# Side-chain requirements of a minibinder against an Enterococcus universal stress protein

An exposed β-strand edge poses a mixed chemical problem. Its backbone offers hydrogen bonds in a fixed geometry, while the surrounding surface presents both nonpolar side chains and polar groups that need new partners when water is displaced. The site examined here, on a universal stress protein from Enterococcus, combined such an edge with neighbouring helices and loops.

The target sequence was: MKESYEKILVAVDASEQARHAFQEAIRVARRNQAQLYILMVSDTNHLGTEPYAVDHIIKEAHKASSAVVESLEETIPEDISYTTAMEDGNPKATIVTYAEDQGIDLILMGATGTGTFSRLLLGSTTAYVVNNAPCNVMVVR

The 74-residue starting minibinder was: SEVEEIVRMIIKNAPGGIMIMKFKSKEMRDAVKKLLERRAPGSEIEVKEFNGIFYLFIWLNPEGIIYTPEDREQ

In silico complex, binder last:
């Protein structure tokens, strides 16, 4: 077991829980002198087969995602080393694959993304990440 | 010991949320749980086992943590 975390990933969306997870990730990165990785995944798996509607929906999702990430980046203290990534696809698989590819030691996630957190109940994305990630997970309320 | 190192990592980062850890050994998972119970009384700790992996779900009570001199050096 390592004596400190070196590479910390926080998965973000527009939810208040993700914002809490993000702020905790900054504190954890500082305590461990770790590189912070910020990942936002735009879920494109539910799009229909009509090309024109799909293109517009994707462009609007990217605009919304960029606005969220930019807002979060503005709150990052200058002493925190960080990298951001915005990906399209299935959040479950994308978070796990990204953590594997970057060698992430700790993943932070919000409890449900949009709902209330009850003790030991996890949303489907968080549960998948806990079960499949190559590292420990912290769920922030 | 390795158990002590794991517990120090948990305590260092604990105030922020629920830490979820995976262990290949039931003995190691249970040893970490037992030491955490002594070092962080009042914390909520649950265990699960799934597909041969031993899980520890840790909800520390930061006000109850019993720090050692080694903990204060970090």
């Amino acid at each position: 077991m390592k004596e400190s975390y070196e590479k910390i990933l926080v998965a973000v969306d527009a939810s208040e829980q993700a914002r809490h997870a993000f702020q905790e990730a900054i504190r954890v990165a500082r305590r461990n002198q770790a590189q912070l990785y910020i990942l936002m995944v735009s879920d494109t798996n539910h799009l229909g087969t009509e090309p024109y509607a799909v293109d517009h929906i994707i462009k609007e999702a990217h605009k919304a995602s960029s606005a969220v990430v930019e807002s979060l980046e503005e709150t990052i203290p200058e002493d925190i080393s960080y990298t951001t990534a915005m990906e399209d696809g299935n959040p479950k698989a994308t978070i796990v694959t990204y953590a594997e590819d970057q060698g992430i030691d700790l993943i932070l996630m919000g409890a449900t993304g949009t709902g209330t957190f009850s003790r030991l109940l996890l949303g489907s994305t968080t549960a998948y990440v806990v079960n499949n990630a190559p590292c420990n997970v912290m769920v922030v309320r | 010991s390795e158990v002590e190192e794991i517990v120090r990592m948990i305590i260092k980062n604990a105030p922020g949320g629920i830490m979820i850890m995976k262990f290949k050994s039931k003995e190691m998972r249970d040893a970490v749980k037992k030491l955490l119970e002594r070092r962080a009384p009042g914390s909520e700790i649950e265990v699960k086992e799934f597909n041969g992996i031993f899980y520890l779900f840790i909800w520390l009570n930061p006000e109850g943590i019993i720090y050692t001199p080694e903990d204060r050096e970090q």

All structures and binding changes described here were computational predictions, not experimental observations. Each step was built on and compared with the best design so far, termed the reference.

## Met9→His and Gly17→Met

Met9, in the binder's first helix, lay against target Lys2, Glu3, Ser4 and Tyr5, while the loop residue Gly17 grazed target Met138, Val139 and Val140. Met9→His with Gly17→Met appeared to impair predicted binding, and neither swap was kept. Met17 gained packing against target Glu24, Met138 and Val140, but His9 engaged only target Glu3, hydrogen-bonding to its backbone. Losing the broad coverage of a flexible methionine may have outweighed the gain.

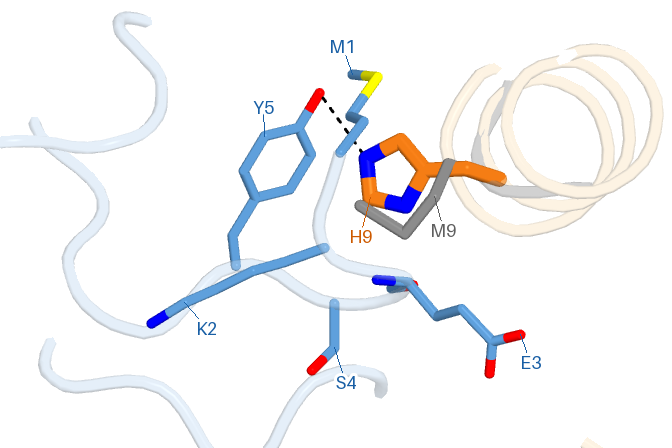
Met9→His beside target Met1 to Tyr5, with the old side chain in gray, the new in orange and target residues in blue. Throughout, dashed lines are the polar contacts of just the one model drawn; the text follows the consensus of the predictions, so the two can differ.

## Ile18→Trp and Lys22→Thr

In the binder's first strand, Ile18 paired backbone to backbone with target Val139, and Lys22 hydrogen-bonded to the backbone of target Val130 and Ala133. In the presence of Ile18→Trp and Lys22→Thr, modelled binding appeared greatly diminished, and the reference stood. No reliable complex emerged. A bulky indole might disturb strand pairing, and threonine lacks lysine's reach, but these effects could not be separated.

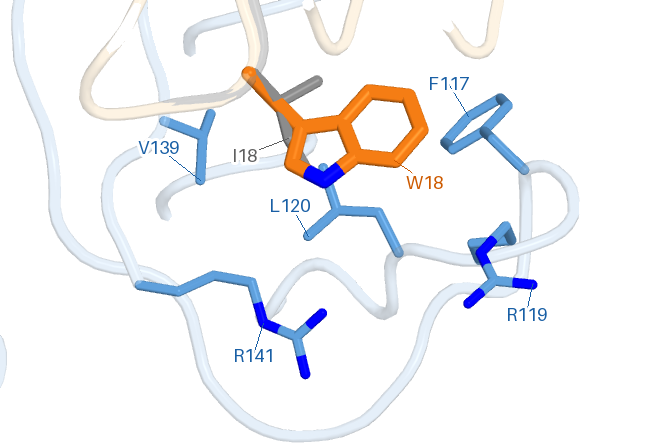
Ile18→Trp near target Phe117, Leu120, Val139 and Arg141.

## Ile20→Leu and Met21→Arg

Along the same strand, Ile20 touched target Val130 and paired with the backbone of Val137, while Met21 rested on target Asn136. The model suggested that Ile20→Leu with Met21→Arg left affinity lower than before, so the pair was dropped. The binder's placement was uncertain, leaving altered branching and added charge as untested explanations.

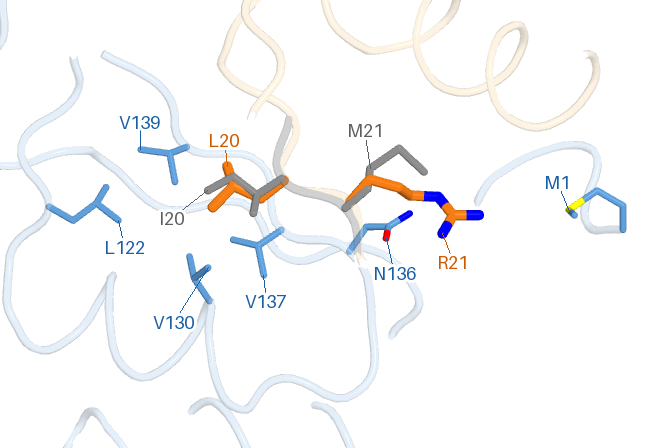
Ile20→Leu and Met21→Arg near target Val130, Asn136 and Val137.

## Ile18→Lys and Ile20→Leu

These binder isoleucines paired with the target backbone at Val139 and Val137, respectively. Ile18→Lys with Ile20→Leu was predicted to impair binding severely and was not retained. The variant had no dependable binding mode; placing a charge beside nonpolar target surface may have contributed.

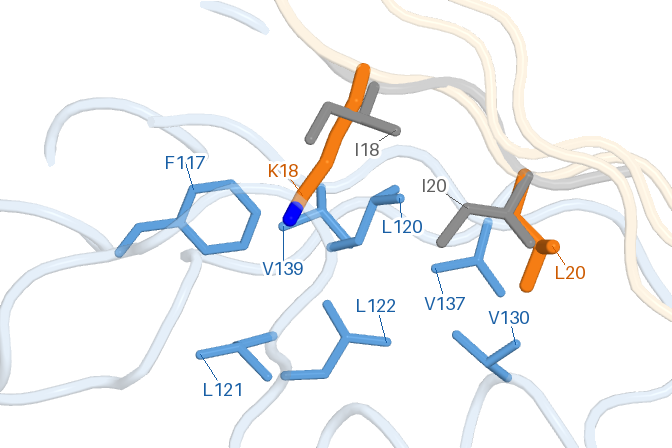
Ile18→Lys and Ile20→Leu, superimposed on the earlier design's pose, near target Phe117, Leu120, Val137 and Val139.

## Lys12→Tyr and Lys22→Tyr

The binder's helical Lys12 hydrogen-bonded through its backbone to target Arg31 and touched Asn32, while Lys22 reached the target backbone at Val130 and Ala133. With Lys12→Tyr and Lys22→Tyr present, computed binding appeared much weaker, and both were discarded. The complex could not be modelled with confidence. Rigid, neutral rings plausibly substituted poorly for flexible, charged chains at one or both sites.

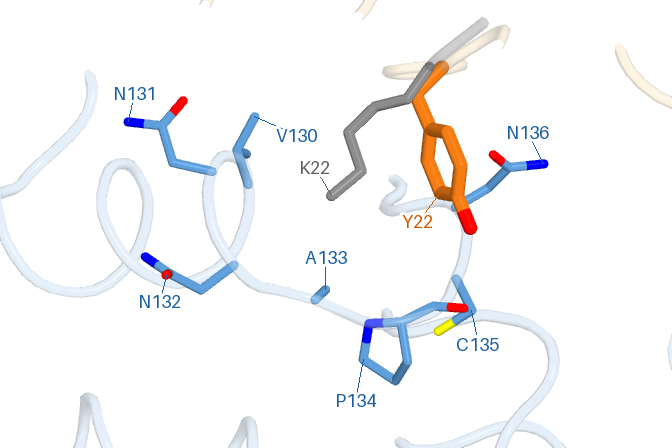
Lys22→Tyr beside the target segment from Val130 to Asn136.

## Asn13→His and Tyr55→Lys

Asn13 of the binder helix contacted target Tyr5 and hydrogen-bonded to Asn32; Tyr55, in the binder's third strand, only brushed target Val130 and Asn131. The model suggested that Asn13→His with Tyr55→Lys left affinity far lower, and the starting design remained the reference. Without a trustworthy pose, the loss could not be traced to a particular contact.

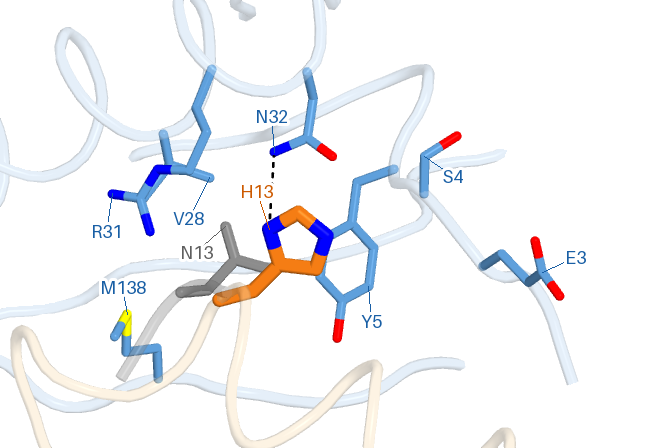
Asn13→His near target Tyr5, Val28 and Asn32.

## Met21→Gln and Glu73→Lys

Binder Met21 lay against target Asn136, whereas Glu73, in a binder loop, had no persistent target contact. Met21→Gln with Glu73→Lys appeared to improve predicted binding greatly, and this variant became the reference.

Gln21 kept the packing on target Asn136 and added a hydrogen bond to it. Elsewhere, binder Met19 reached target Met138, the Lys22 backbone bonded to target Asn136, and binder Phe50 met target Asn131. Matching one amide with another was a likely source of the gain, although a contribution from the charge reversal could not be excluded.

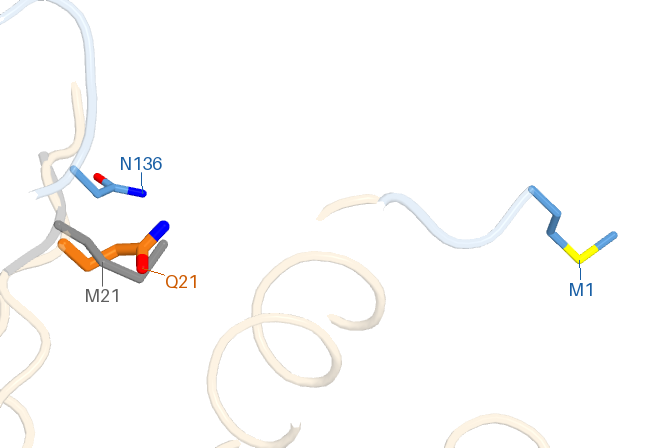
Met21→Gln beside target Met1 and Asn136.

## Ile20→Tyr and Trp59→Leu

Binder Ile20 contacted target Val130 and the Val137 backbone, while Trp59, in the third strand, now only skimmed target Phe117 and Arg141. In the presence of Ile20→Tyr and Trp59→Leu, modelled binding appeared enhanced, and both were carried forward. Tyr20 preserved the strand pairing and covered target Val130, Val137 and Val139. Leu59 settled against target Phe117, and binder Asn13 gained contact with target Val28. Better nonpolar packing was a plausible cause, though neither swap could be credited alone.

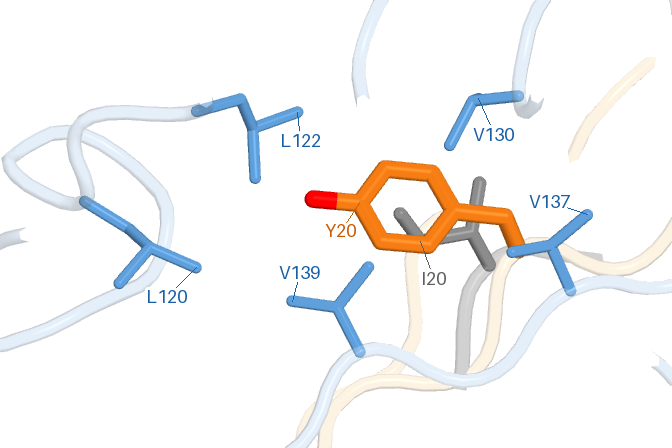
Ile20→Tyr among target Leu120, Val130, Val137 and Val139.

## Tyr20→Ile and Tyr55→Met

Binder Tyr20 covered those target valines, and Tyr55 now hydrogen-bonded to the backbone of target Asn131. The model suggested that Tyr20→Ile with Tyr55→Met left affinity higher than before, making this the reference. The restored Ile20 retained the valine contacts, so an aromatic ring was evidently unnecessary there, while Met55 made only glancing contact with target Val130 and Asn131. Binder Ile18 gained packing on target Leu120, and Gln21 gained hydrogen bonding to target Asn136, suggesting that the strand had seated more favourably.

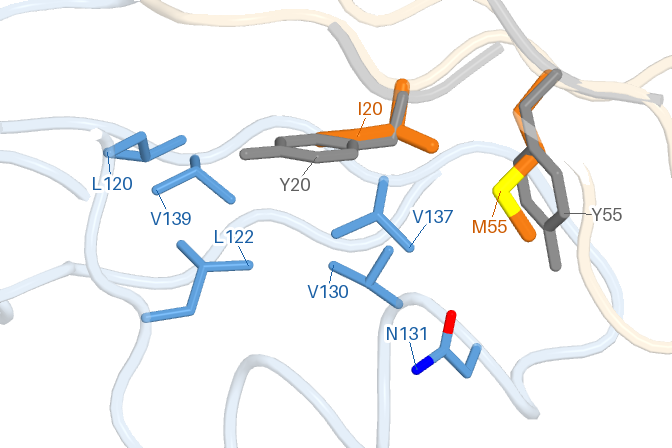
Tyr20→Ile and Tyr55→Met near target Val130, Asn131, Val137 and Val139.

## Glu46→Ala and Leu59→Tyr

Glu46, in the binder's second strand, and Leu59 both rested on target Phe117. Glu46→Ala with Leu59→Tyr appeared to have essentially no effect on predicted binding and was not adopted. Both replacements still touched Phe117, and binder Phe57 gained contact with target Val130. The target ring seemed to accept partners of quite different sizes.

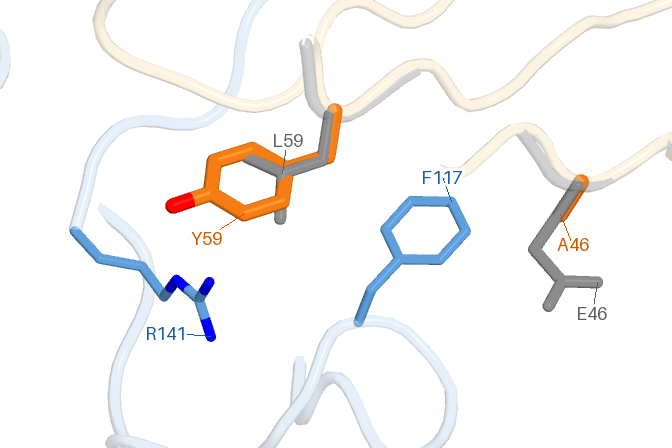
Leu59→Tyr and Glu46→Ala beside target Phe117 and Arg141.

## Lys22→Ser and Phe57→Tyr

Binder Lys22 bonded to the target backbone at Val130 and Ala133, touched Cys135 and bonded through its own backbone to Asn136. Phe57, in the binder's third strand, contacted target Phe117. With Lys22→Ser and Phe57→Tyr present, computed binding appeared sharply diminished, and the reference was retained.

Ser22 kept only the bond made by its backbone, whereas Tyr57 touched target Phe117 and Val130. Serine was probably too short to replace an ammonium group donating to carbonyls near the end of a target helix.

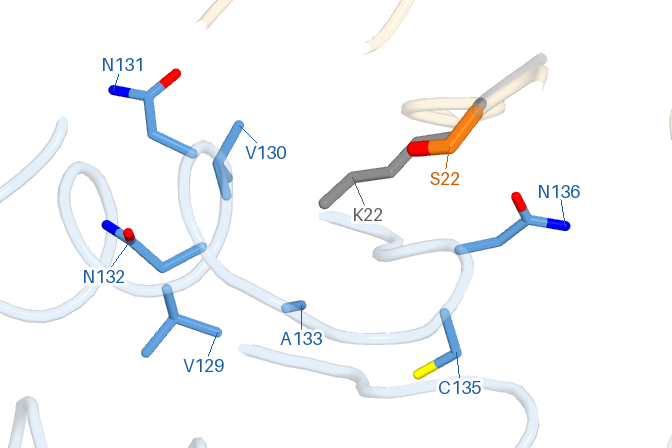
Lys22→Ser near target Val130, Ala133, Cys135 and Asn136.

## Glu5→Lys and Phe57→Tyr

Glu5 of the binder helix touched target Met1 and lay near the similarly charged Glu3; binder Phe57 met target Phe117. The model suggested that Glu5→Lys with Phe57→Tyr left affinity about where it was, and neither was kept. Lys5 contacted target Glu3, and Tyr57 stayed on Phe117. Unless the effects cancelled, Tyr57 was tolerated, which implicated Lys22→Ser in the preceding loss.

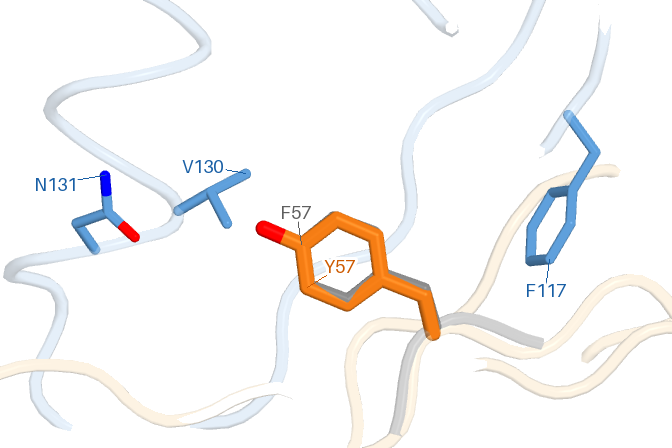
Phe57→Tyr near target Phe117, Val130 and Asn131.

## Lys12→Arg and Gln21→Val

Binder Lys12 packed and hydrogen-bonded with target Arg31, while Gln21 hydrogen-bonded to target Asn136. Lys12→Arg with Gln21→Val was predicted to impair binding and was set aside. Arg12 stayed on Arg31 but traded a bond to that residue's backbone for one to the backbone of target Glu3. Val21 merely touched Asn136. Binder Ile20 lost target Val139, although Met19 and Phe57 gained target Tyr5 and Val130, respectively. The result was consistent with a preference for an amide at position 21, without isolating it.

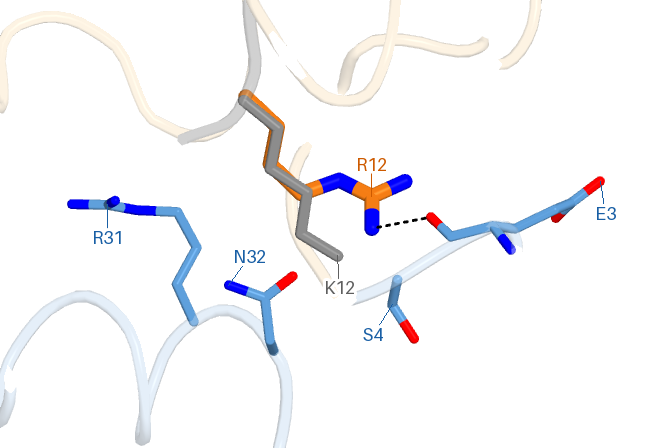
Lys12→Arg near target Glu3, Ser4, Arg31 and Asn32.

## Ile20→Leu and Lys22→Tyr

Binder Ile20 sat among the target valines, and Lys22 engaged target Val130, Ala133, Cys135 and Asn136. In the presence of Ile20→Leu and Lys22→Tyr, modelled binding appeared greatly reduced, leaving the reference unchanged. No credible pose was obtained. Removal of the lysine's hydrogen bonds would fit the earlier losses, but Leu20 had also accompanied an uncertain pose whenever it appeared.

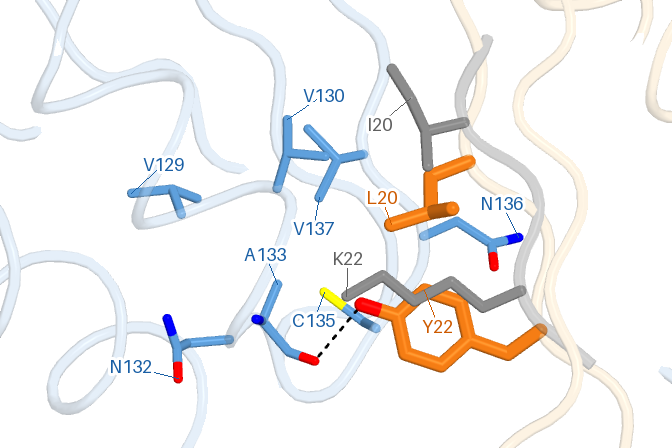
Lys22→Tyr and Ile20→Leu near target Val130, Ala133, Asn136 and Val137.

## Glu44→Phe and Leu59→Lys

Glu44, in the binder's second strand, and Leu59 both bordered target Phe117. The model suggested that Glu44→Phe with Leu59→Lys left affinity roughly unchanged, and the pair was not adopted. Both new residues contacted Phe117, while binder Ile6 and Ile20 lost target Met1 and Val139, respectively. The Phe117 patch again seemed chemically undemanding.

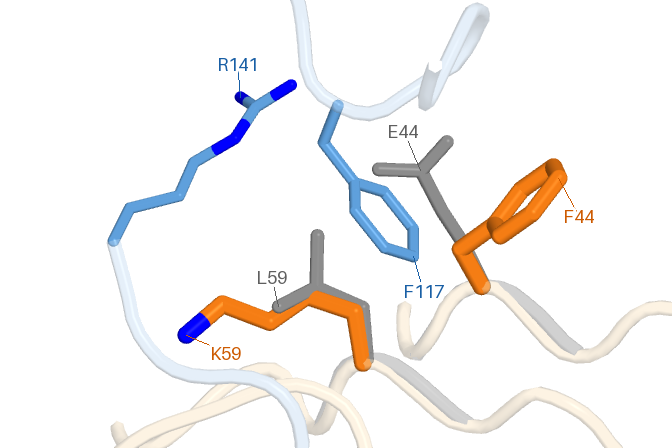
Glu44→Phe and Leu59→Lys beside target Phe117 and Arg141.

## Glu5→Ala and Phe57→Asn

Binder Glu5 lay by target Met1 and Glu3, and Phe57 against target Phe117. Glu5→Ala with Phe57→Asn appeared to have no appreciable effect on predicted binding, so the reference stood. Ala5 touched Met1 and Glu3, and Asn57 still met Phe117. Binder Arg8 formed a salt bridge with target Glu3, while Ile20 lost target Val139. These changes were presumably minor or mutually offsetting.

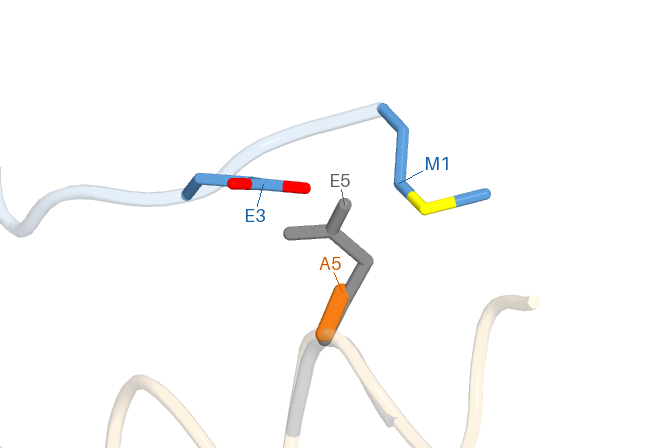
Glu5→Ala beside target Met1 and Glu3.

## The resulting design and the target's preferences

The best design overall came from the ninth step and carried Met21→Gln, Tyr55→Met, Trp59→Leu and Glu73→Lys. It was predicted to bind far better than the starting design, with a confidently modelled interface.

Its sequence was: SEVEEIVRMIIKNAPGGIMIQKFKSKEMRDAVKKLLERRAPGSEIEVKEFNGIFMLFILLNPEGIIYTPEDRKQ

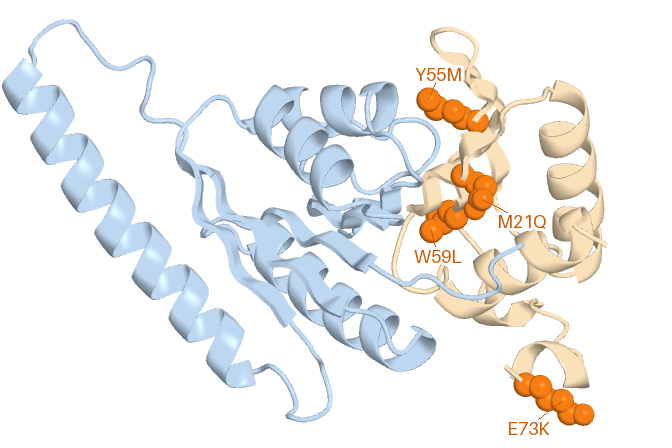
The whole final complex, with the target in pale blue, the binder in pale orange and side chains differing from the start as orange spheres.

The predictions favoured an interface centred on binder residues 18 to 22, paired with the target backbone at Val137 and Val139. Along this strand they favoured nonpolar side chains at 18, 19 and 20, a glutamine at 21 facing target Asn136, and a lysine at 22 reaching the backbone of target Val130 and Ala133. The binder helix added a second surface, with the flexible Met9 over target Glu3 to Tyr5, and the polar Lys12 and Asn13 against target Arg31 and Asn32. Binder position 5 tolerated varied chemistry, as did positions 44, 46, 57 and 59 around target Phe117.

The clearest change to avoid was replacement of Lys22, which always accompanied a large predicted loss. Tryptophan or lysine at 18, leucine at 20, arginine or valine at 21, and histidine at 9 or 13 also occurred only in poorer variants, although each was tested alongside a second swap.